A helical minibinder on the surface of a Bacillus carrier domain

The surface covered by the binder was a stretch of helix and neighbouring loop on a carrier domain-containing protein from Bacillus. Methionine, leucine, isoleucine and valine side chains made it partly nonpolar, with a serine, a lysine and glutamates lying around them. The binder, a 94-residue miniprotein, met this surface with its first two helices. Nothing was tested at the bench, so all structures and effects on binding described here are a model's predictions.

Target sequence: MLAKRIEEFIKDEVFMEESIDTIPGDLDLITTGVLNSLSVMKLIGYVEGLKNVKFKEEEIVIDNFSSINKVVEFINKQ

Starting binder sequence: PSELEKLLDLLIEDVEELIEAVKKFPDSEVARKLLRDGIVAIHKAAKKVGAEEEALKIIEKAKEVLKDDEEVVKELEEKEEVLKEIVEEKKKSQ

Predicted structure:
């Protein structure tokens, strides 16, 4: 399931050494500080890989990556 | 500036702090890994926003503090070559 894959990616990149509980799909990953500038860039690159695309500068809207649900919605609208 | 340009600025600031951390703690595997990851992210973002010269400056600083790791230096030089080709192509279009 796409949301599960996004969750696992975030867990691997942010919480490398500890298992954590499920990340709520509507948790705002940016305002809570779960994602910093580096991890947001990693997430963007991961989505590019899933879709086999390279986003142009103007196509990158950070709010589309601010939660698992938003990333899933963004991917599904492509 | 675009959202990606703002993100690149924050990323450069974070990487500069990581460069200082590696200077102070050269044996920190965590700091060295985060620095390398930051350079990869800067390289990607800079190509998208057209800030290749800014990325080259940061990569040069990173090479200085990572110079004892020959494999990492080689990876950084490969990234520099890509950016230098883009900068050179832009100058030909002037």
């Amino acid at each position: 399931m796409l949301a599960k894959r996004i969750e696992e990616f975030i867990k691997d990149e942010v919480f490398m050494e500890e298992s954590i509980d499920t990340i709520p799909g509507d948790l705002d990953l940016i305002t809570t500080g779960v994602l910093n500038s580096l991890s947001v860039m990693k997430l963007i690159g991961y989505v590019e890989g899933l879709k086999n695309v390279k986003f142009k500068e103007e196509e990158i809207v950070i709010d589309n990556f601010s939660s698992i649900n938003k990333v899933v919605e963004f991917i599904n609208k492509q | 500036p675009s959202e990606l340009e703002k993100l690149l600025d924050l990323l450069i600031e974070d990487v500069e702090e990581l460069i200082e951390a590696v200077k102070k703690f050269p044996d920190s595997e965590v700091a060295r890994k985060l620095l390398r990851d930051g350079i990869v992210a800067i390289h990607k973002a800079a190509k998208k926003v057209g800030a290749e010269e800014e990325a080259l400056k940061i990569i040069e600083k990173a090479k200085e503090v990572l110079k004892d790791d020959e494999e990492v230096v080689k990876e950084l030089e490969e990234k520099e070559e890509v950016l230098k080709e883009i900068v050179e192509e832009k100058k030909k279009s002037q």

At the start, the binder's first helix lay along the target's Ser37, Leu38 and Met41 and reached Glu57 and the segment from Ile60 to Ile62. Its second helix ran from the target's Lys42 across Met41 to Glu48 and Phe55. Each variant carried one mutation and was compared with the baseline, the best design up to that point. Mutations always refer to the binder.

Mutating leucine 34 to glutamate, in the second helix, improved predicted binding. Both side chains only grazed the target's Leu38, so the contacts did not explain the gain. A charged residue may simply have suited a rim position where leucine found little to cover. Glu34 entered the baseline.

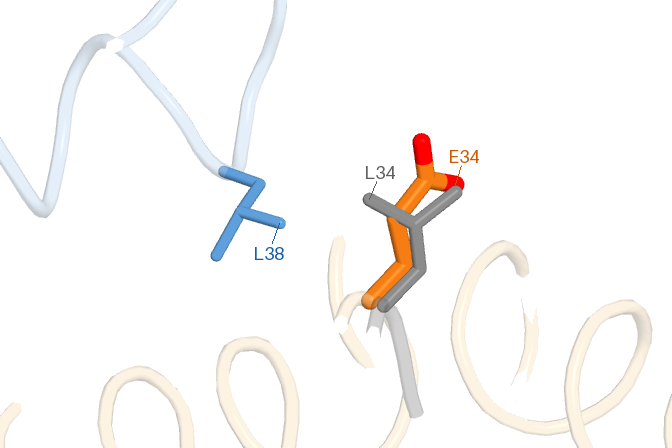
Leucine 34 to glutamate beside the target's Leu38, with the old side chain gray, the new one orange and target residues blue. These views use one predicted model apiece and draw its polar contacts as dashes; only those that persist from model to model count as bonds in the text.

With lysine 48 changed to phenylalanine, further along that helix, the binder was predicted to bind much worse. The lysine had formed a salt bridge with the target's Glu48, donated a hydrogen bond to the backbone of Phe55 and rested against Ile60. The variant could not be placed reliably on the target. An aromatic ring offers nonpolar surface but can replace neither polar interaction, which probably accounted for the loss.

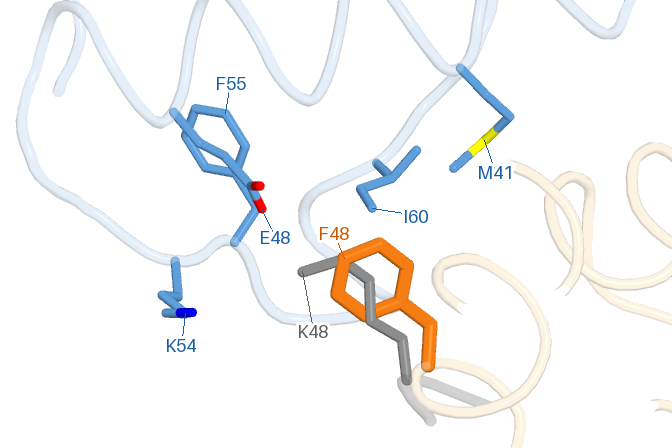
Lysine 48 to phenylalanine, with the target's Met41, Glu48, Lys54, Phe55 and Ile60.

Leucine 7 to methionine, in the first helix, reduced predicted binding. Leucine had lain against the target's Ser37 and Met41, and methionine kept both while also reaching Val40 and Ile62. Wider contact was therefore no guarantee of a better fit. The flexible, unbranched chain may have filled this site less snugly than leucine, which was retained.

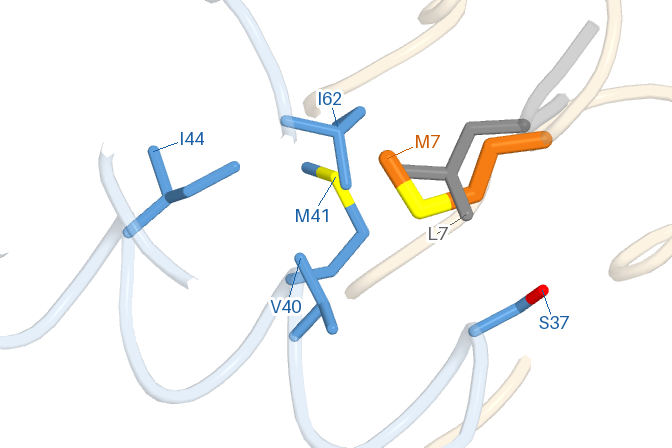
Leucine 7 to methionine, with the target's Ser37, Val40, Met41, Ile44 and Ile62.

Predicted binding fell sharply when glutamate 5, near the start of the first helix, became proline. The glutamate had sat close to the like charge of the target's Glu57, whereas proline touched that residue without repelling it. Any electrostatic relief was apparently outweighed, perhaps because proline's rigid ring and missing amide hydrogen distorted the turn that presented the binder's Glu3 and Leu4.

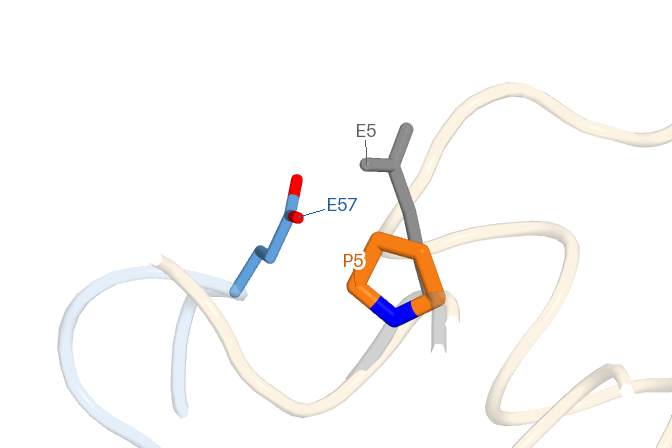
Glutamate 5 to proline beside the target's Glu57.

The variant with alanine 45 mutated to valine was predicted to bind far worse. From the second helix, the alanine's methyl group had pressed against the target's Met41, and with valine the model found no dependable binding arrangement. The likely cause was crowding, since a side chain that branches next to the backbone needs room that a close approach does not leave.

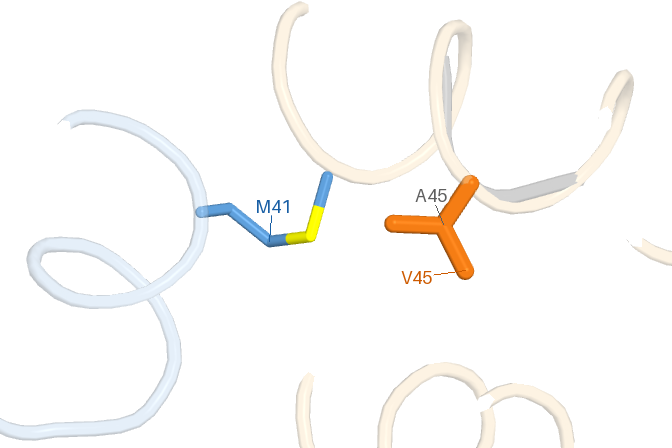
Alanine 45 to valine near the target's Met41, with the variant laid onto the earlier design's pose.

Replacing leucine 11 with histidine, in the first helix, greatly reduced predicted binding. Leucine had covered the target's Ser37, Leu38 and Met41. Histidine still touched the latter two and made a hydrogen bond to Ser37, while the binder's Leu7 gained Val40. On the second helix, however, Lys44 and Ala45 lost the target's Met41, and Lys44 lost its salt bridge to Glu48. The polar ring seemed to have shifted the binder at a cost the hydrogen bond could not repay.

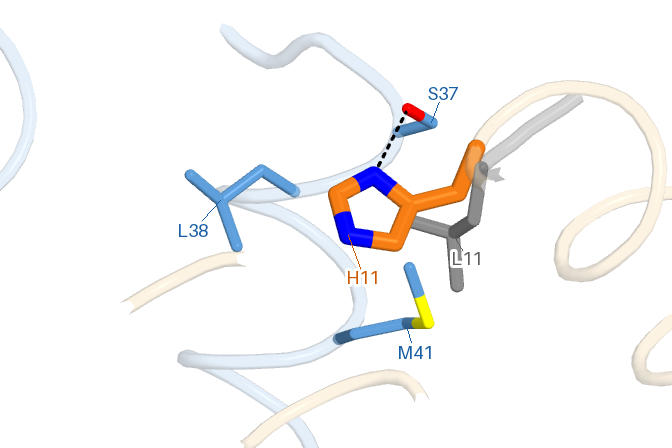
Leucine 11 to histidine, with the target's Ser37, Leu38 and Met41.

Glutamate 3 to lysine, at the head of the first helix, also brought a large drop in predicted binding. The glutamate had lain against the target's Val61 and Ile62 and hydrogen-bonded to the Ile62 backbone. The variant had no well-defined position on the target. A carboxylate can accept a hydrogen bond from a backbone amide and a lysine ammonium group cannot, so the mutation probably removed an anchor.

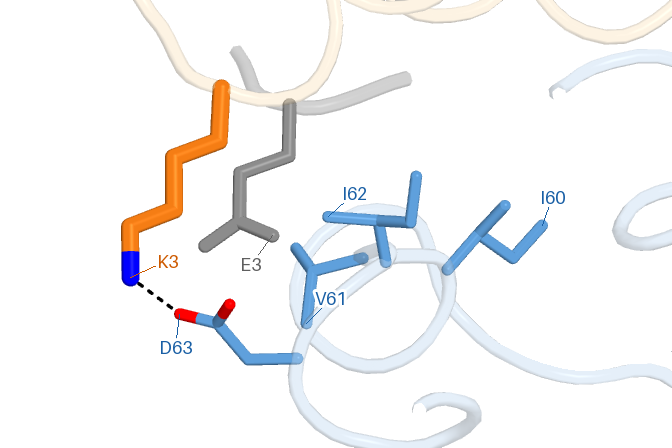
Glutamate 3 to lysine, with the target's Ile60, Val61, Ile62 and Asp63.

When lysine 48 was mutated to glycine, the binder was predicted to bind much worse, and its placement became uncertain. Glycine had no side chain with which to reach the target's Glu48, Phe55 or Ile60, and it may also have loosened the helix. Taken with phenylalanine, this pointed to the loss of lysine's own interactions, more than to bulk, as the shared problem.

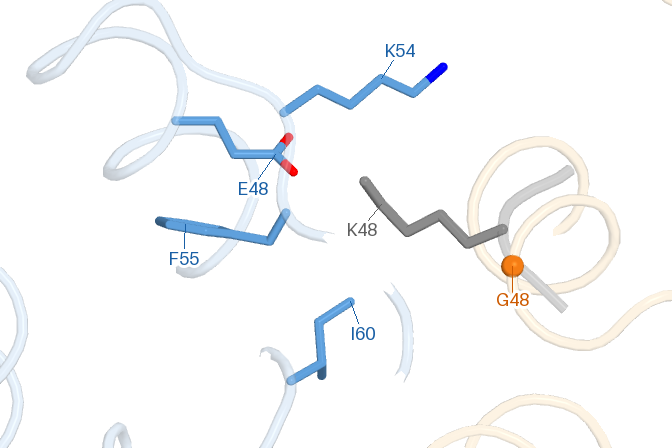
Lysine 48 to glycine, with the target's Glu48, Lys54, Phe55 and Ile60.

Leucine 4 to phenylalanine left predicted binding essentially unchanged. This first-helix residue had touched the target's Glu57 and Ile60, and the ring extended to Met41 and Ile44 as well. The binder's Glu5 came against Glu57 and its Leu7 against Val40, but its Ala41 and Lys44 drew away from the target's Met41. Gains on one helix appeared to offset losses on the other, and leucine stayed.

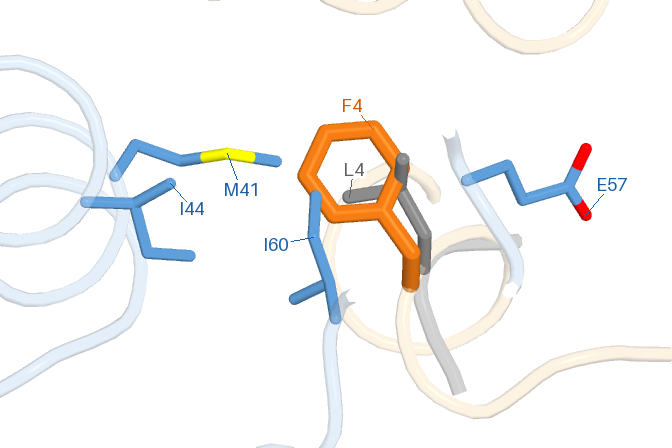
Leucine 4 to phenylalanine, with the target's Met41, Ile44, Glu57 and Ile60.

With glutamate 5 changed to tyrosine, the binder was predicted to bind better. Tyrosine made no lasting contact with the target, but the like-charge pairing with the target's Glu57 was gone. The benefit plausibly came from removing that repulsion while, unlike proline, keeping an ordinary helical backbone. Tyr5 joined Glu34 in the baseline.

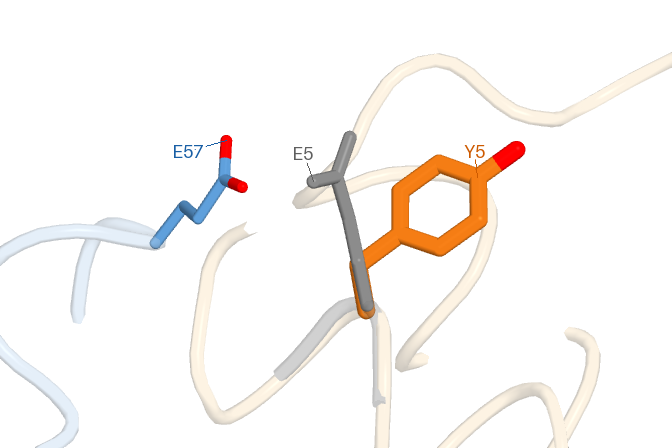
Glutamate 5 to tyrosine beside the target's Glu57.

Leucine 7 to glutamate reduced predicted binding severely. Where leucine had fitted against the target's Ser37 and Met41, the variant yielded no trustworthy complex. Burying a carboxylate in largely nonpolar surroundings means stripping away its water with little in return. Together with the milder loss for methionine, this suggested that the site was sensitive to both polarity and shape.

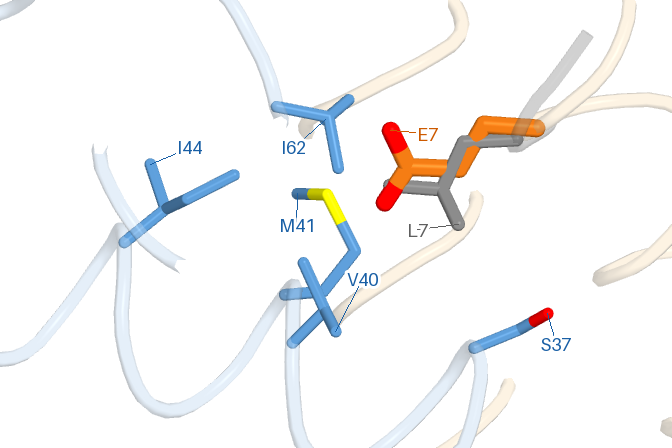
Leucine 7 to glutamate, laid onto the earlier design's pose, with the target's Ser37, Val40, Met41, Ile44 and Ile62.

Mutating glutamate 29 to lysine made no appreciable difference to predicted binding. Neither side chain engaged the target from this position early in the second helix, so the reversed charge presumably had nothing near enough to act on. The baseline kept its glutamate.

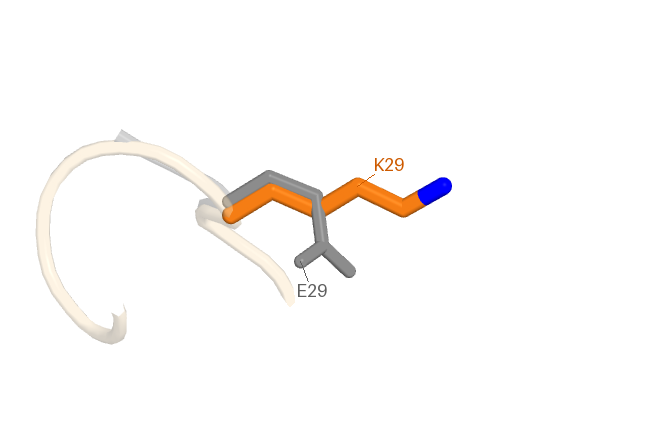
Glutamate 29 to lysine, with no target residue close enough to be drawn.

Predicted binding was about the same after lysine 44, in the second helix, became aspartate. The lysine had touched the target's Met41 and formed a salt bridge with Glu48, and the shorter aspartate did neither. Meanwhile the binder's Leu4 gained contact with Met41 and its Leu7 with Val40. Either this packing compensated or the bridge had been worth little, as is common for exposed ion pairs. The mutation was not kept.

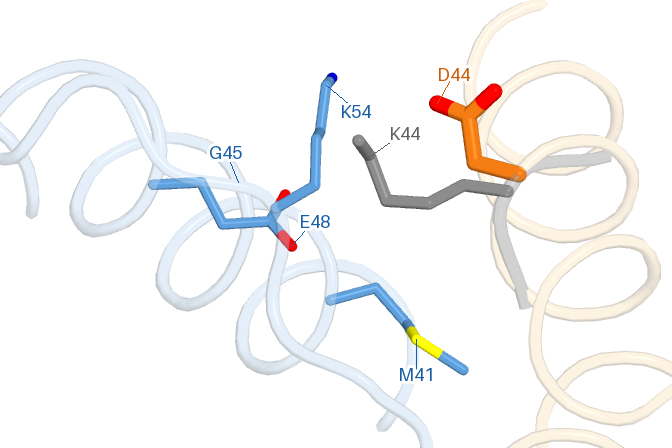
Lysine 44 to aspartate, with the target's Met41, Gly45, Glu48 and Lys54.

The variant with lysine 48 mutated to asparagine was predicted to bind far worse. Asparagine merely brushed the target's Phe55, Lys56 and Glu57, giving up the salt bridge to Glu48, the backbone hydrogen bond and the contact with Ile60. A new contact between the binder's Leu4 and the target's Met41 did not make up for this. Polarity alone seemed insufficient, for all three replacements lacked lysine's combination of reach and positive charge.

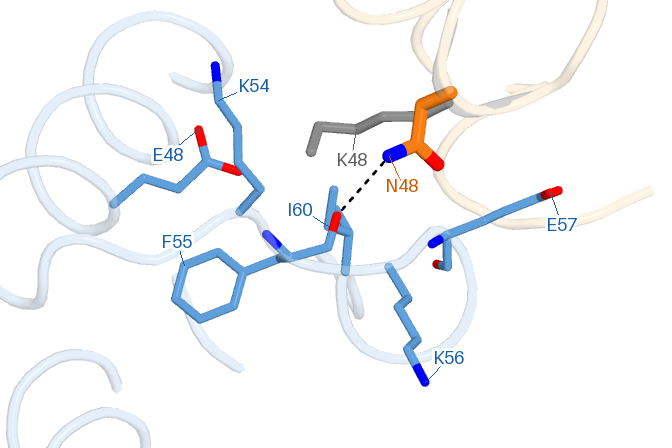
Lysine 48 to asparagine, with the target's Glu48, Lys54, Phe55, Lys56, Glu57 and Ile60.

Aspartate 37 to asparagine, in the second helix, strongly reduced predicted binding. Both side chains lay against the target's Leu38 and Lys42, but only aspartate formed a salt bridge with Lys42. The binder's Lys33 also ceased to sit near that like charge, without rescuing the variant. Because the two side chains are nearly identical in shape, the result argued for the importance of the negative charge itself.

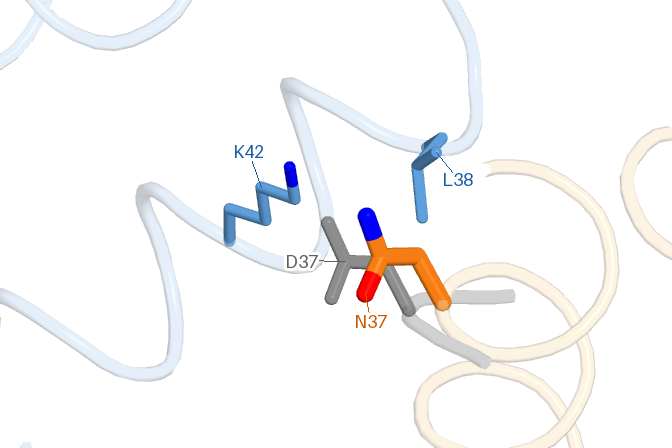
Aspartate 37 to asparagine, with the target's Leu38 and Lys42.

Changing leucine 11 to valine improved predicted binding. Valine kept the contacts with the target's Ser37, Leu38 and Met41, while the binder's Leu7 reached Val40 and its Glu34 formed a salt bridge with Lys42. In exchange, the binder's Leu4, Asp37 and Lys44 lost their packing against the target's Glu57, Leu38 and Met41 respectively, and Asp37 came near the like charge of the target's Glu13. A smaller side chain that, unlike histidine, remained nonpolar may have let the helices settle more favorably. Val11 was carried into the baseline.

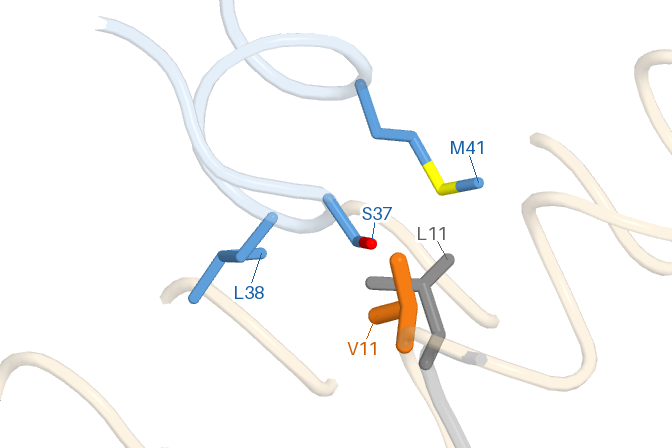
Leucine 11 to valine, with the target's Ser37, Leu38 and Met41.

Serine 28 to aspartate left predicted binding much as it was. The residue lay in the loop between the first two helices, and neither version made sustained contact with the target. The added charge probably just faced solvent, and serine was retained.

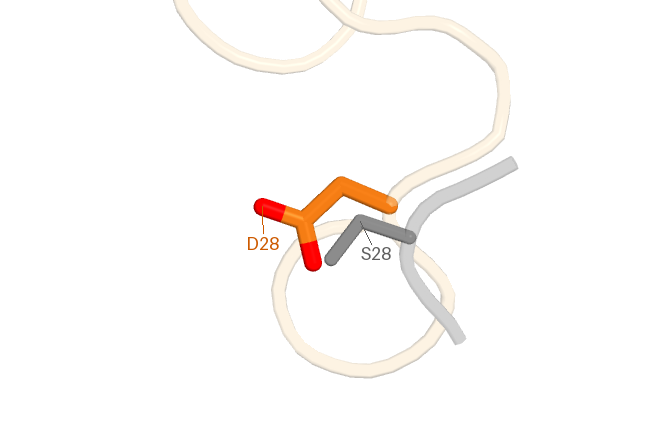
Serine 28 to aspartate, with no target residue near enough to be drawn.

With lysine 84 mutated to glutamate, predicted binding was again unchanged. This position in the fourth helix stood clear of the target with either side chain, consistent with charge mattering chiefly at the interface. The baseline was not altered.

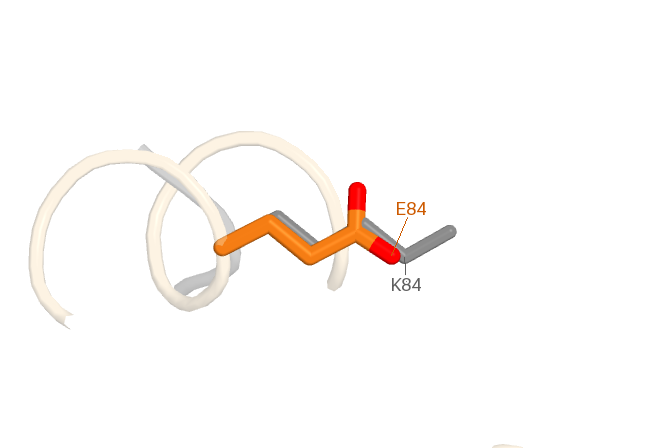
Lysine 84 to glutamate, with no target residue within drawing range.

The best design combined leucine 34 to glutamate, glutamate 5 to tyrosine and leucine 11 to valine. It was predicted to bind far better than the starting design, and its interface was modelled with confidence.

Final binder sequence: PSELYKLLDLVIEDVEELIEAVKKFPDSEVARKELRDGIVAIHKAAKKVGAEEEALKIIEKAKEVLKDDEEVVKELEEKEEVLKEIVEEKKKSQ

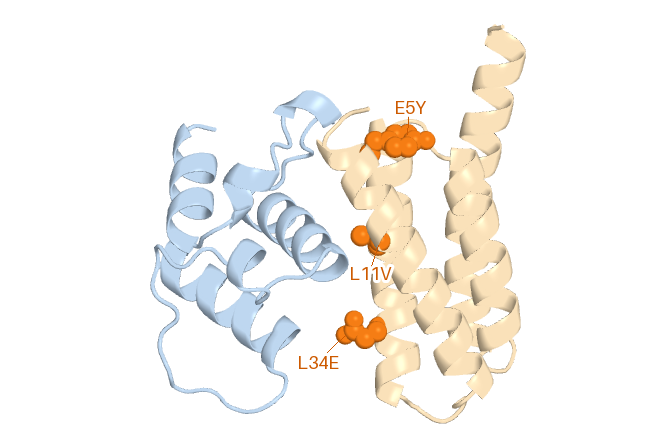
The whole final complex, with the target pale blue, the binder pale orange and the side chains that differ from the start as orange spheres.

Overall, the predictions favored a close nonpolar fit around the target's Met41 and its neighbours Ser37, Leu38 and Val40. On the binder, this meant leucine at position 7, a compact valine at 11 and the small alanine at 45, with Ala41 alongside. Position 4, against the target's Ile60, accepted either leucine or phenylalanine. Polar replacements at 7 and 11 and extra bulk at 45 were strongly disfavored.

Around that patch, the predictions favored specific polar anchors. The binder's Glu3 met the backbone of the target's Ile62, its Asp37 paired with the target's Lys42, supported by Glu34, and its long, positive Lys48 reached the target's Glu48 and the Phe55 backbone. Position 5, near the target's Glu57, fared best with a neutral tyrosine, while proline there was costly. Charge could vary at binder positions 28, 29, 44 and 84 with little predicted effect, but neutralizing or reversing it at 3, 37 or 48 was a change to avoid.